Fitting an antibody to a DUF7660 domain-containing protein

How does an antibody grip a surface where acidic side chains sit among aromatic rings and scattered arginines? Charged groups need water or polar partners, while nonpolar ones tend to be buried. This mostly helical site on a DUF7660 domain-containing protein poses both problems at once. The structures and binding effects described here may be plausible, but they are predictions, not measurements.

Target sequence: MNSLNDTTWVRTRADLVAYVQQLSQEALNPANGWENRSLDRYLEALGAWTDDMDGWFLNRGERAPEQPDWSLIADMLRAACFYE

Starting antibody Fv: VH: EVQLVESGGGLVQPGGSLRLSCAASGFTFSFYRMNWVRQAPGKGLEWVGEIKTKSHGYTTHYAESVKGRFTISRDDSKNSLYLQMNSLKTEDTAVYYCARLLISSGPNYRLSRSFDPWGQGTTVTVSS VL: DIVMTQTPLSLSVTPGQPASISCKSSQSFNDPSSLSQINWVLQKPGQSPQRLIYELSKRASGVPDRFSGSGSGTDFTLKISRVEAEDVGVYYCMQTLKYYTFGQGTKLEIK

Co-folded model of the target and the binder:
């Protein structure tokens, strides 16, 4: 079973579906530690992190890609749980 | 050494135009968002605008006080940031600084913004 | 816009004594992600601004440990445990959550 905090295994469309299903199950847990627990806050965070993500790549020694792969989409969805 | 050096300041009449430059060195300029901040004589700091990177589409945002009059651009091949100022007013009189946006990464995908470094500033005086 | 309001606007301190500068925001910063967008900037006399504190409480490189930042909600504080002559200048709080706004600045002087 793969960690929600490690998205590197998310390489295909089917992997992303599996990732989102795990994320959906975590959302049901009131002790999950999410900072963004309403739809409006989650979507705001999703947009804000995606806007800022070049810094995340830069701290990893990379440039933000112009096109997302499946793993990046998982990163965006995970970041939206916590980012503001 | 990470360094920013502004140039192009001077005396200009109201309604005039001026173009400022900021030369970057010591870091990979194209990776970083860049900002202009100004300081009127005897006053505090006022953010002017930001330009993002190529992967973001070089999008820009401006303070309301300069929107429509000022245009930020960059040339990544020359490690240079620019501020085109049109329709200048006396209240635009200030020292203009460029600043690099530094985004620090933390746990849970946290991203924190700060300005580091700042340039030495270039003085723009708008008077009749 | 998020307004940042500093008090006092001017502060005169005897060397070796503590100093405290307050910054209040017009909008609440209630979680670790938003709190990490609080910065302090120092402008020494005749110099350009320099990063002092970022992520609410982290000292920039070369900043002595007598400087500390803290706060939550709308109330943020920069403390200097023992003021030295080299600390003179104008201190600005800054928010980076919604673009960028600065407080009015606090001028620190030595008595």
């Amino acid at each position: 079973m793969n960690s929600l905090n490690d998205t590197t295994w998310v390489r295909t469309r089917a992997d992303l579906v599996a990732y989102v299903q795990q994320l959906s199950q975590e959302a049901l847990n009131p002790a999950n530690g999410w900072e963004n627990r309403s739809l409006d806050r989650y979507l705001e965070a999703l947009g804000a992190w995606t806007d800022d993500m070049d810094g995340w790549f830069l701290n990893r020694g990379e440039r933000a890609p112009e096109q997302p792969d499946w793993s990046l989409i998982a990163d965006m969805l995970r970041a939206a749980c916590f980012y503001e | 050494e990470v360094q920013l050096v502004e140039s192009g300041g001077g005396l200009v009449q109201p309604g005039g135009s001026l173009r400022l430059s900021c030369a970057a060195s010591g870091f990979t300029f194209s990776f970083y968002r860049m900002n202009w901040v100004r300081q009127a004589p005897g006053k505090g700091l006022e953010w002017v605008g930001e330009i993002k990177t190529k992967s973001h589409g070089y999008t820009t945002h401006y303070a309301e006080s300069v929107k429509g009059r000022f245009t930020i651009s960059r040339d990544d091949s020359k490690n240079s940031l620019y501020l085109q100022m049109n329709s200048l007013k006396t209240e635009d009189t200030a020292v203009y600084y460029c600043a690099r946006l530094l985004i620090s990464s933390g746990p849970n995908y946290r991203l924190s913004r700060s300005f580091d470094p700042w340039g030495q500033g270039t003085t723009v005086t708008v008077s009749s | 816009d998020i307004v940042m309001t500093q008090t006092p606007l001017s502060l005169s301190v005897t060397p070796g004594q503590p100093a405290s500068i307050s910054c209040k925001s017009s909008q609440s910063f209630n979680d670790p992600s938003s709190l990490s967008q609080i910065n302090w900037v120092l402008q020494k006399p005749g110099q350009s601004p320099q990063r002092l504190i970022y992520e609410l409480s982290k000292r920039a490189s070369g900043v002595p440990d007598r400087f500390s930042g803290s706060g939550s909600g709308t109330d943020f504080t920069l403390k200097i445990s023992r003021v030295e002559a080299e600390d003179v200048g104008v201190y600005y709080c800054m928010q980076t959550l919604k673009y960028y706004t600065f407080g009015q600045g606090t001028k620190l002087e030595i008595k």

Antibody residues are marked VH (heavy chain) or VL (light chain) and numbered sequentially along each chain. Every mutant is compared with the parent sequence, the best design up to that point.

What happens on changing VH leucine 111 to arginine, in CDR-H3?

Result: A large predicted loss. VH Leu111 nestles against target Trp49, Asp52, Trp56 and Tyr83. The mutant cannot be placed reliably, but a long, charged side chain probably suits this largely aromatic patch poorly, despite the acid nearby.

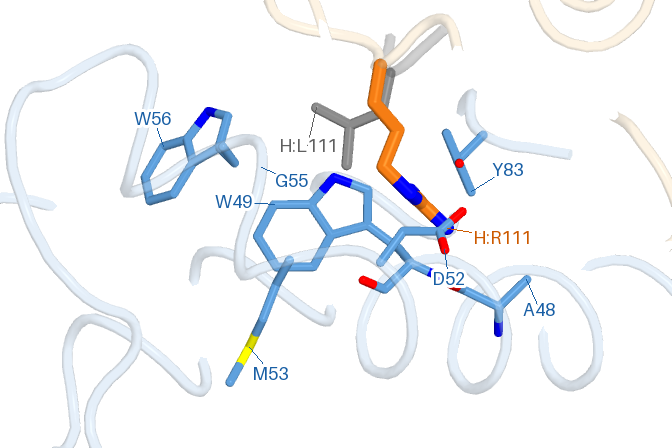
VH leucine 111 (gray) to arginine (orange), overlaid on the parent pose, with target residues including Trp49, Asp52 and Trp56 in blue. Here and below, any dashes link polar atoms that lie close in one sampled model; the text follows the consensus of the predictions, so the two can differ.

In the same loop, what does VH tyrosine 109 to asparagine do?

Result: The mutant is a poorer predicted binder. VH Tyr109 lies against target Trp49, Trp56, Asp75, Arg78 and Ala79, and hydrogen-bonds to Asp75. No dependable structure emerges for the mutant, though asparagine seems too small to cover that surface.

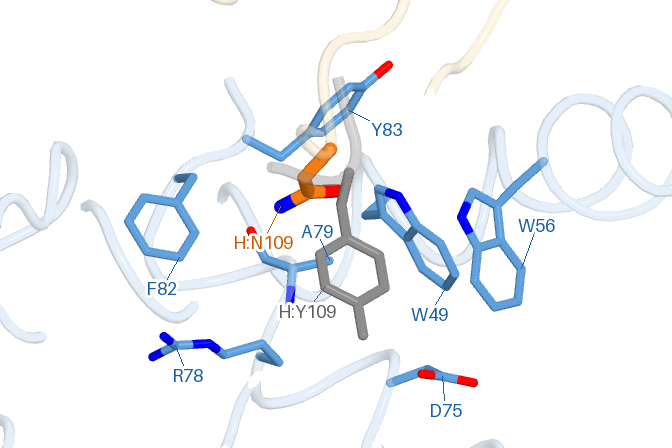
VH tyrosine 109 to asparagine, overlaid on the parent pose near target Trp49, Trp56 and Asp75.

How does VH leucine 111 to lysine fare?

Result: It ranks far worse, and its binding geometry is uncertain. Lysine has a hydrocarbon stem, but its charged tip would presumably have to shed water to lie among the target's rings.

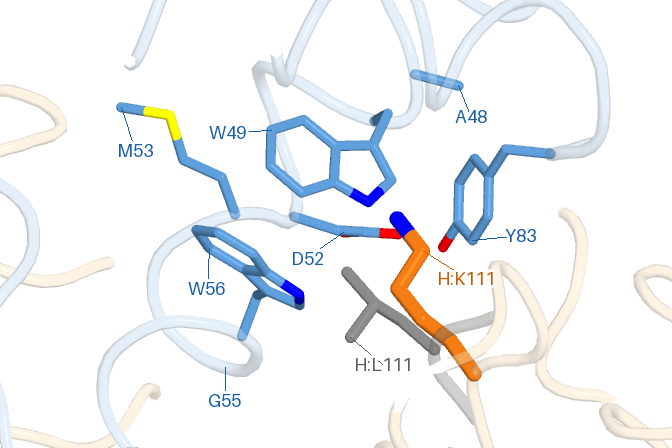
VH leucine 111 to lysine, overlaid on the parent pose beside target Trp49, Trp56 and Tyr83.

What about VL aspartate 31 to serine, in CDR-L1?

Result: Predicted affinity increases greatly. VL Asp31 forms a salt bridge with target Arg41, but also sits near the negative charges of target Glu35 and Glu84. Serine gives up the bridge, still touches Glu35 and hydrogen-bonds to Glu84. Relief from repulsion apparently outweighs the lost pairing. This mutant becomes the parent sequence.

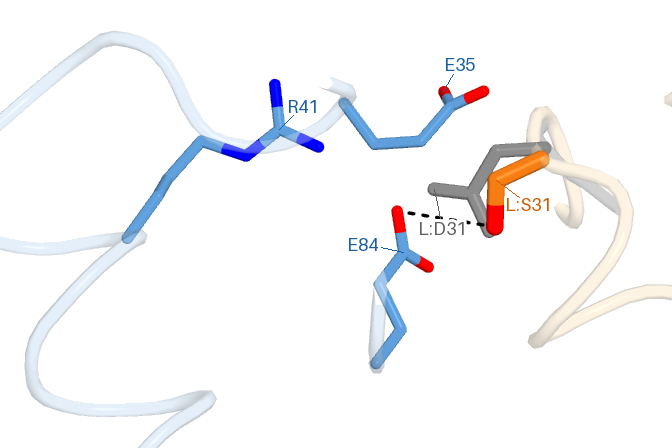
VL aspartate 31 to serine, with target Glu35, Arg41 and Glu84.

What follows from changing VH tyrosine 109 to leucine?

Result: The mutant is much less likely to bind, by the model. Leucine keeps the packing partners and a backbone hydrogen bond to target Trp49, but cannot hydrogen-bond to target Asp75. Nonpolar contact alone seems insufficient here, although contacts also shift elsewhere, including a lost salt bridge between VH Arg33 and target Asp54.

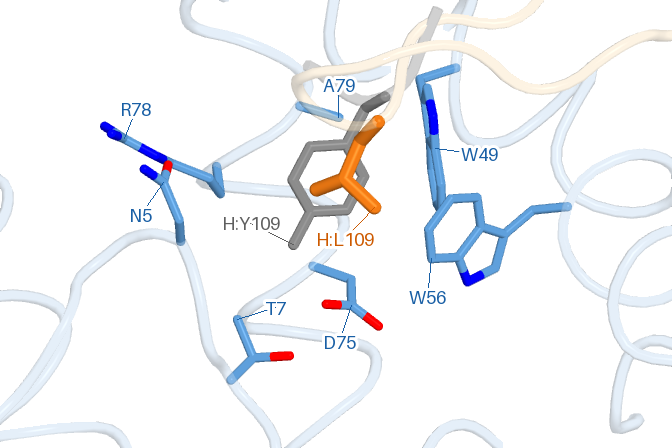
VH tyrosine 109 to leucine, with target Trp49, Trp56, Asp75 and Arg78.

How does the site respond to VL serine 34 to lysine, in CDR-L1?

Result: Predicted affinity decreases. VL Ser34 hydrogen-bonds to target Glu84. Lysine merely rests against that residue and brings its positive charge close to target Arg41. Even beside an acid, the other neighbours may make a basic residue unwelcome.

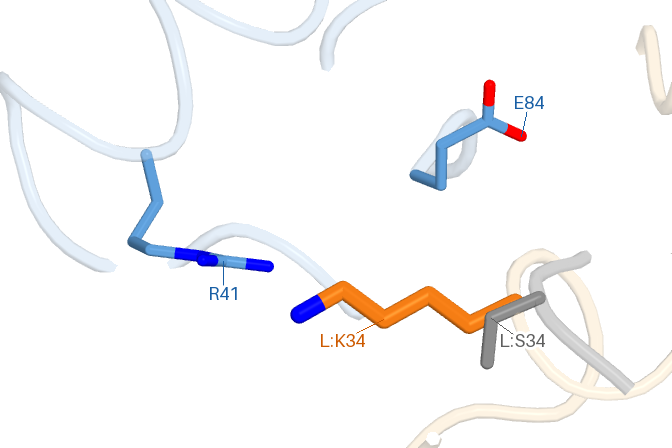
VL serine 34 to lysine, with target Arg41 and Glu84.

What would you expect from VH tyrosine 109 to proline?

Result: The predicted loss is large, and the complex cannot be modelled with confidence. Proline lacks tyrosine's aromatic ring, hydroxyl and backbone NH, so both packing and hydrogen bonding could suffer.

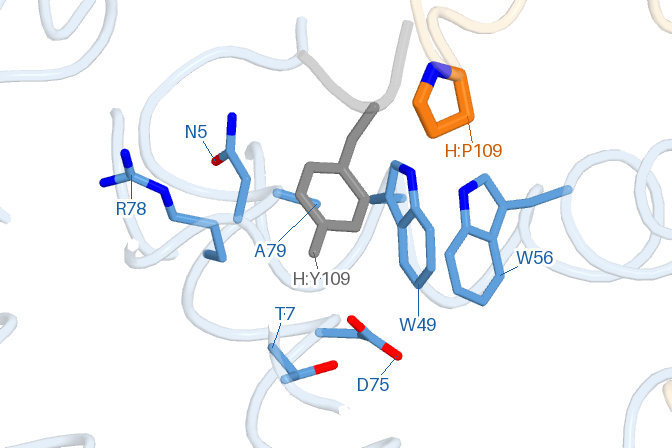
VH tyrosine 109 to proline, overlaid on the parent pose near target Trp49, Trp56 and Asp75.

Where does VH leucine 111 to threonine rank?

Result: Far worse than the parent sequence. Threonine's polar side chain comes with hydrogen bonds to target Asp52 and Tyr83, but leucine's contact with target Trp49 disappears and some VL contacts rearrange. The polar interactions apparently cannot replace nonpolar bulk.

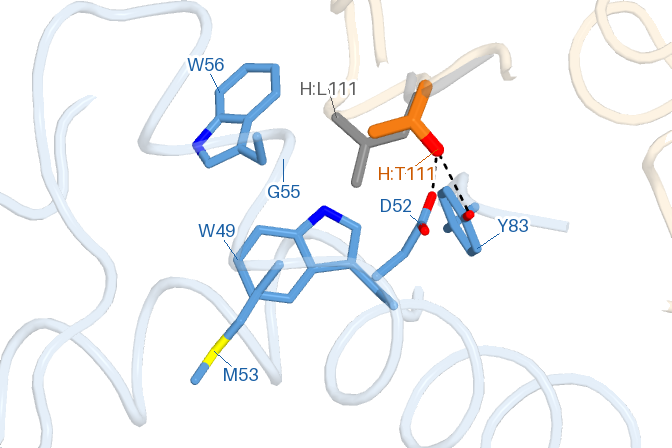
VH leucine 111 to threonine, with target Trp49, Asp52 and Tyr83.

In CDR-H1, what is the effect of VH phenylalanine 31 to aspartate?

Result: A predicted gain. VH Phe31 leans on target Leu58 and Arg63. Aspartate preserves the Leu58 contact and forms a salt bridge with Arg63, suggesting that an opposite charge serves this spot better than a ring. The mutation joins VL Ser31 in the parent sequence.

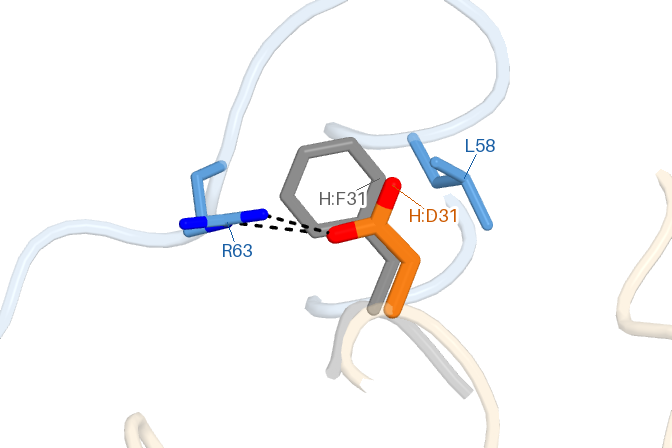
VH phenylalanine 31 to aspartate, with target Leu58 and Arg63.

What happens with VH arginine 113 to tryptophan, in CDR-H3?

Result: By the model, binding is less likely. VH Arg113 makes a salt bridge with target Asp52 and a hydrogen bond to target Tyr83. Tryptophan touches Asp52 but makes neither bond, and VH Lys52 loses its bridge to target Asp51. Both lost charge and added bulk may contribute.

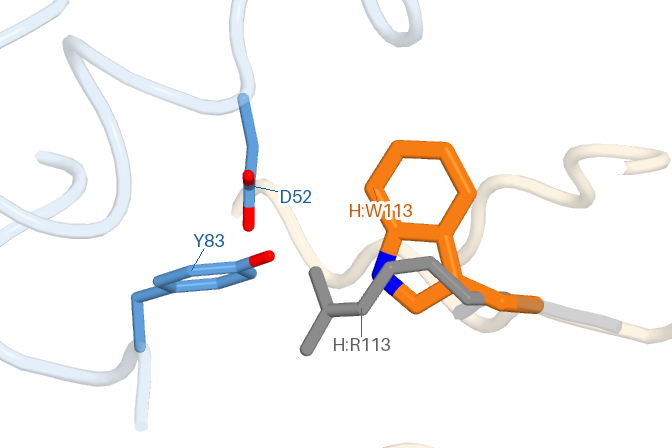
VH arginine 113 to tryptophan, with target Asp52 and Tyr83.

How does VH histidine 56 to asparagine, in CDR-H2, compare?

Result: Predicted binding is essentially unchanged. Histidine hydrogen-bonds to the side chain and backbone of target Asp51, while asparagine retains only the backbone bond. The side-chain interaction appears to add little. The parent sequence keeps histidine.

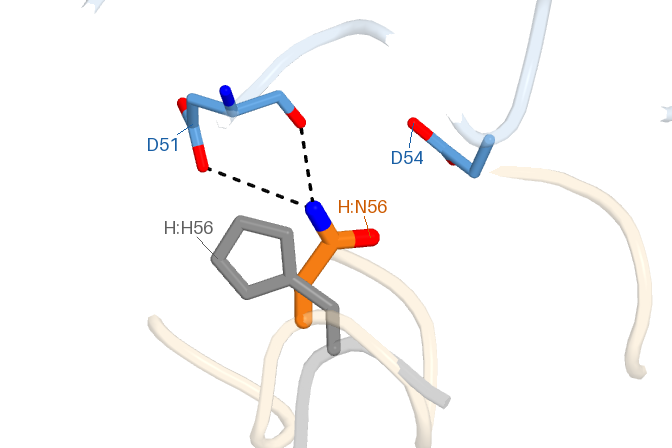
VH histidine 56 to asparagine, with target Asp51 and Asp54.

What comes of changing VH leucine 111 to proline?

Result: A much poorer predicted binder, with no trustworthy pose to inspect. In the parent sequence, leucine meets the aromatic patch and its backbone hydrogen-bonds to target Tyr83. Proline has less reach and may also distort the loop.

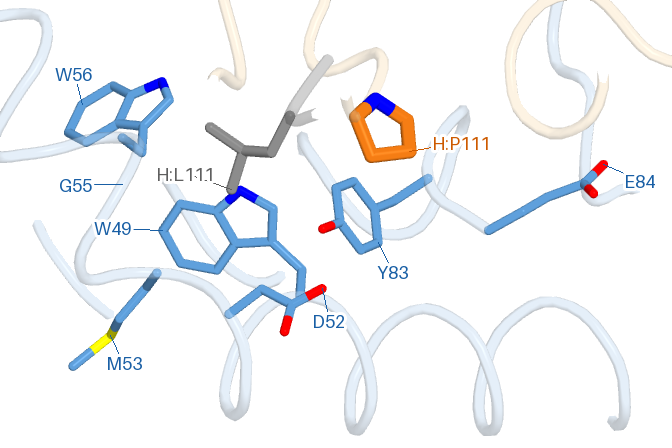
VH leucine 111 to proline, overlaid on the parent pose beside target Trp49, Trp56 and Tyr83.

How about VH arginine 113 to lysine?

Result: This mutant is a better predicted binder. Lysine keeps the salt bridge to target Asp52 and now packs against that residue, while the hydrogen bond to target Tyr83 goes, as does one between VH Ser105 and target Asn59. Lysine may fit more snugly, but the contacts do not fully explain the gain. VH Lys113 is carried forward.

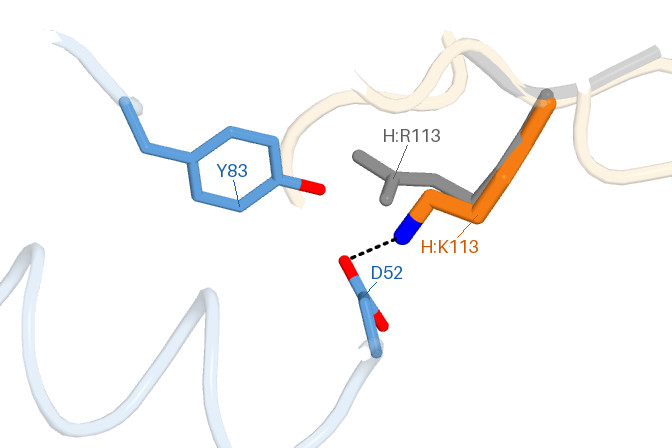
VH arginine 113 to lysine, with target Asp52 and Tyr83.

What does VH leucine 111 to valine do?

Result: Predicted affinity decreases. Valine still touches target Asp52, Trp56 and Tyr83, and its backbone hydrogen-bonds to Tyr83, but it misses target Trp49. Threonine misses the same ring, which suggests that length matters along with nonpolar character.

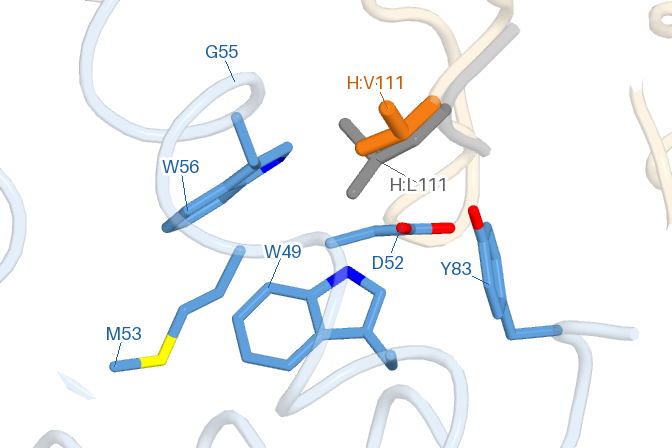
VH leucine 111 to valine, with target Trp49, Trp56 and Tyr83.

What is the outcome of VH serine 30 to glutamate, in CDR-H1?

Result: It ranks about the same and is not kept. Serine only grazes target Arg63, whereas glutamate forms a salt bridge with it. That arginine already pairs with VH Asp31 in the parent sequence, so another acid may have little to offer.

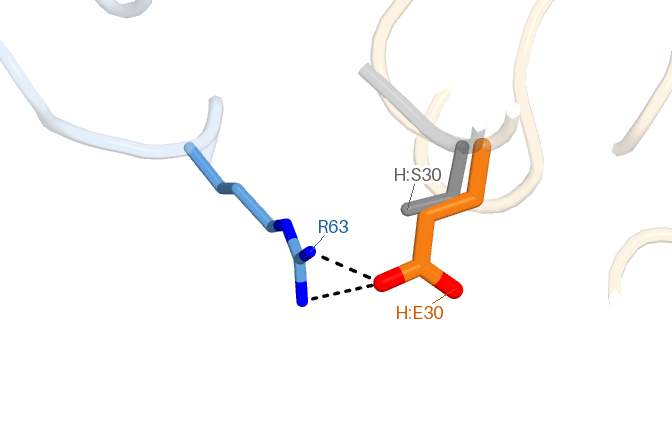
VH serine 30 to glutamate, with target Arg63.

How does VH aspartate 31 to tyrosine fare?

Result: A predicted loss, so aspartate stays. Tyrosine lies against target Leu58 and Arg63, as phenylalanine does, without the salt bridge. Some hydrogen bonds also vanish elsewhere, but both aromatic residues point to a preference for negative charge here.

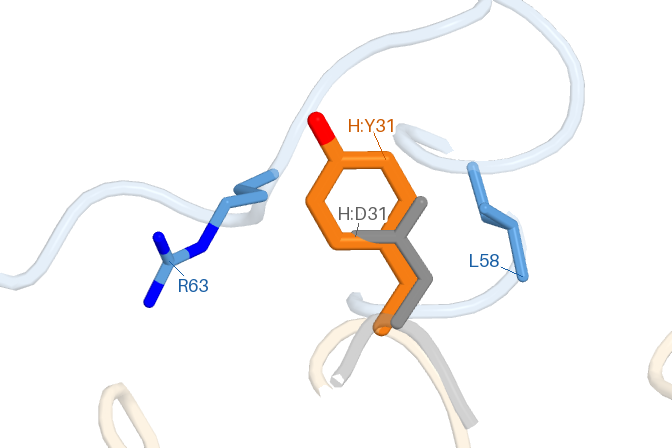
VH aspartate 31 to tyrosine, with target Leu58 and Arg63.

The best design combines VL aspartate 31 to serine, VH phenylalanine 31 to aspartate and VH arginine 113 to lysine. It is a far better predicted binder than the start, with a confidently modelled interface.

Its sequence: VH: EVQLVESGGGLVQPGGSLRLSCAASGFTFSDYRMNWVRQAPGKGLEWVGEIKTKSHGYTTHYAESVKGRFTISRDDSKNSLYLQMNSLKTEDTAVYYCARLLISSGPNYRLSKSFDPWGQGTTVTVSS VL: DIVMTQTPLSLSVTPGQPASISCKSSQSFNSPSSLSQINWVLQKPGQSPQRLIYELSKRASGVPDRFSGSGSGTDFTLKISRVEAEDVGVYYCMQTLKYYTFGQGTKLEIK

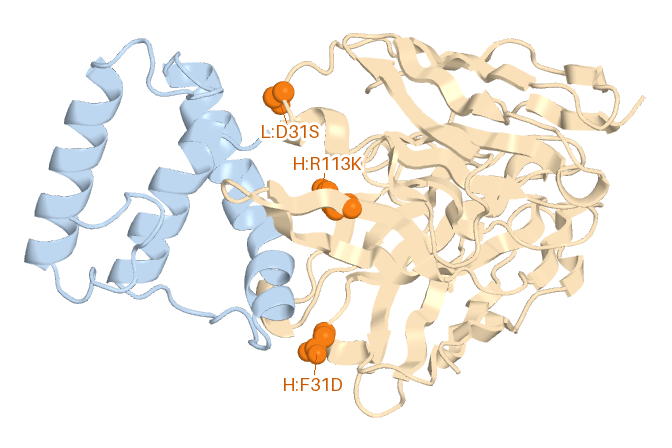
The final complex, with the target pale blue, the antibody pale orange and side chains that differ from the start as orange spheres.

What, then, does this target want? The predictions favor a CDR-H3 that covers target Trp49 and Trp56 with VH Tyr109 and VH Leu111. Position 109 appears to need an aromatic ring with a hydroxyl for target Asp75, and position 111 a nonpolar side chain long enough to reach Trp49. Every replacement tried at either position ranks worse.

Around that core, the predictions favor charges matched to their immediate neighbours: lysine at VH 113 for target Asp52, aspartate at VH 31 for target Arg63, and small, neutral serines at VL 31 and VL 34 near target Glu35 and Glu84. VH Arg33 and VH Lys52 also pair with target acids in the model, though neither is varied. The choices to avoid are charge, proline or shorter side chains in the core, tryptophan at VH 113, an aromatic ring at VH 31, an acid at VL 31 and lysine at VL 34.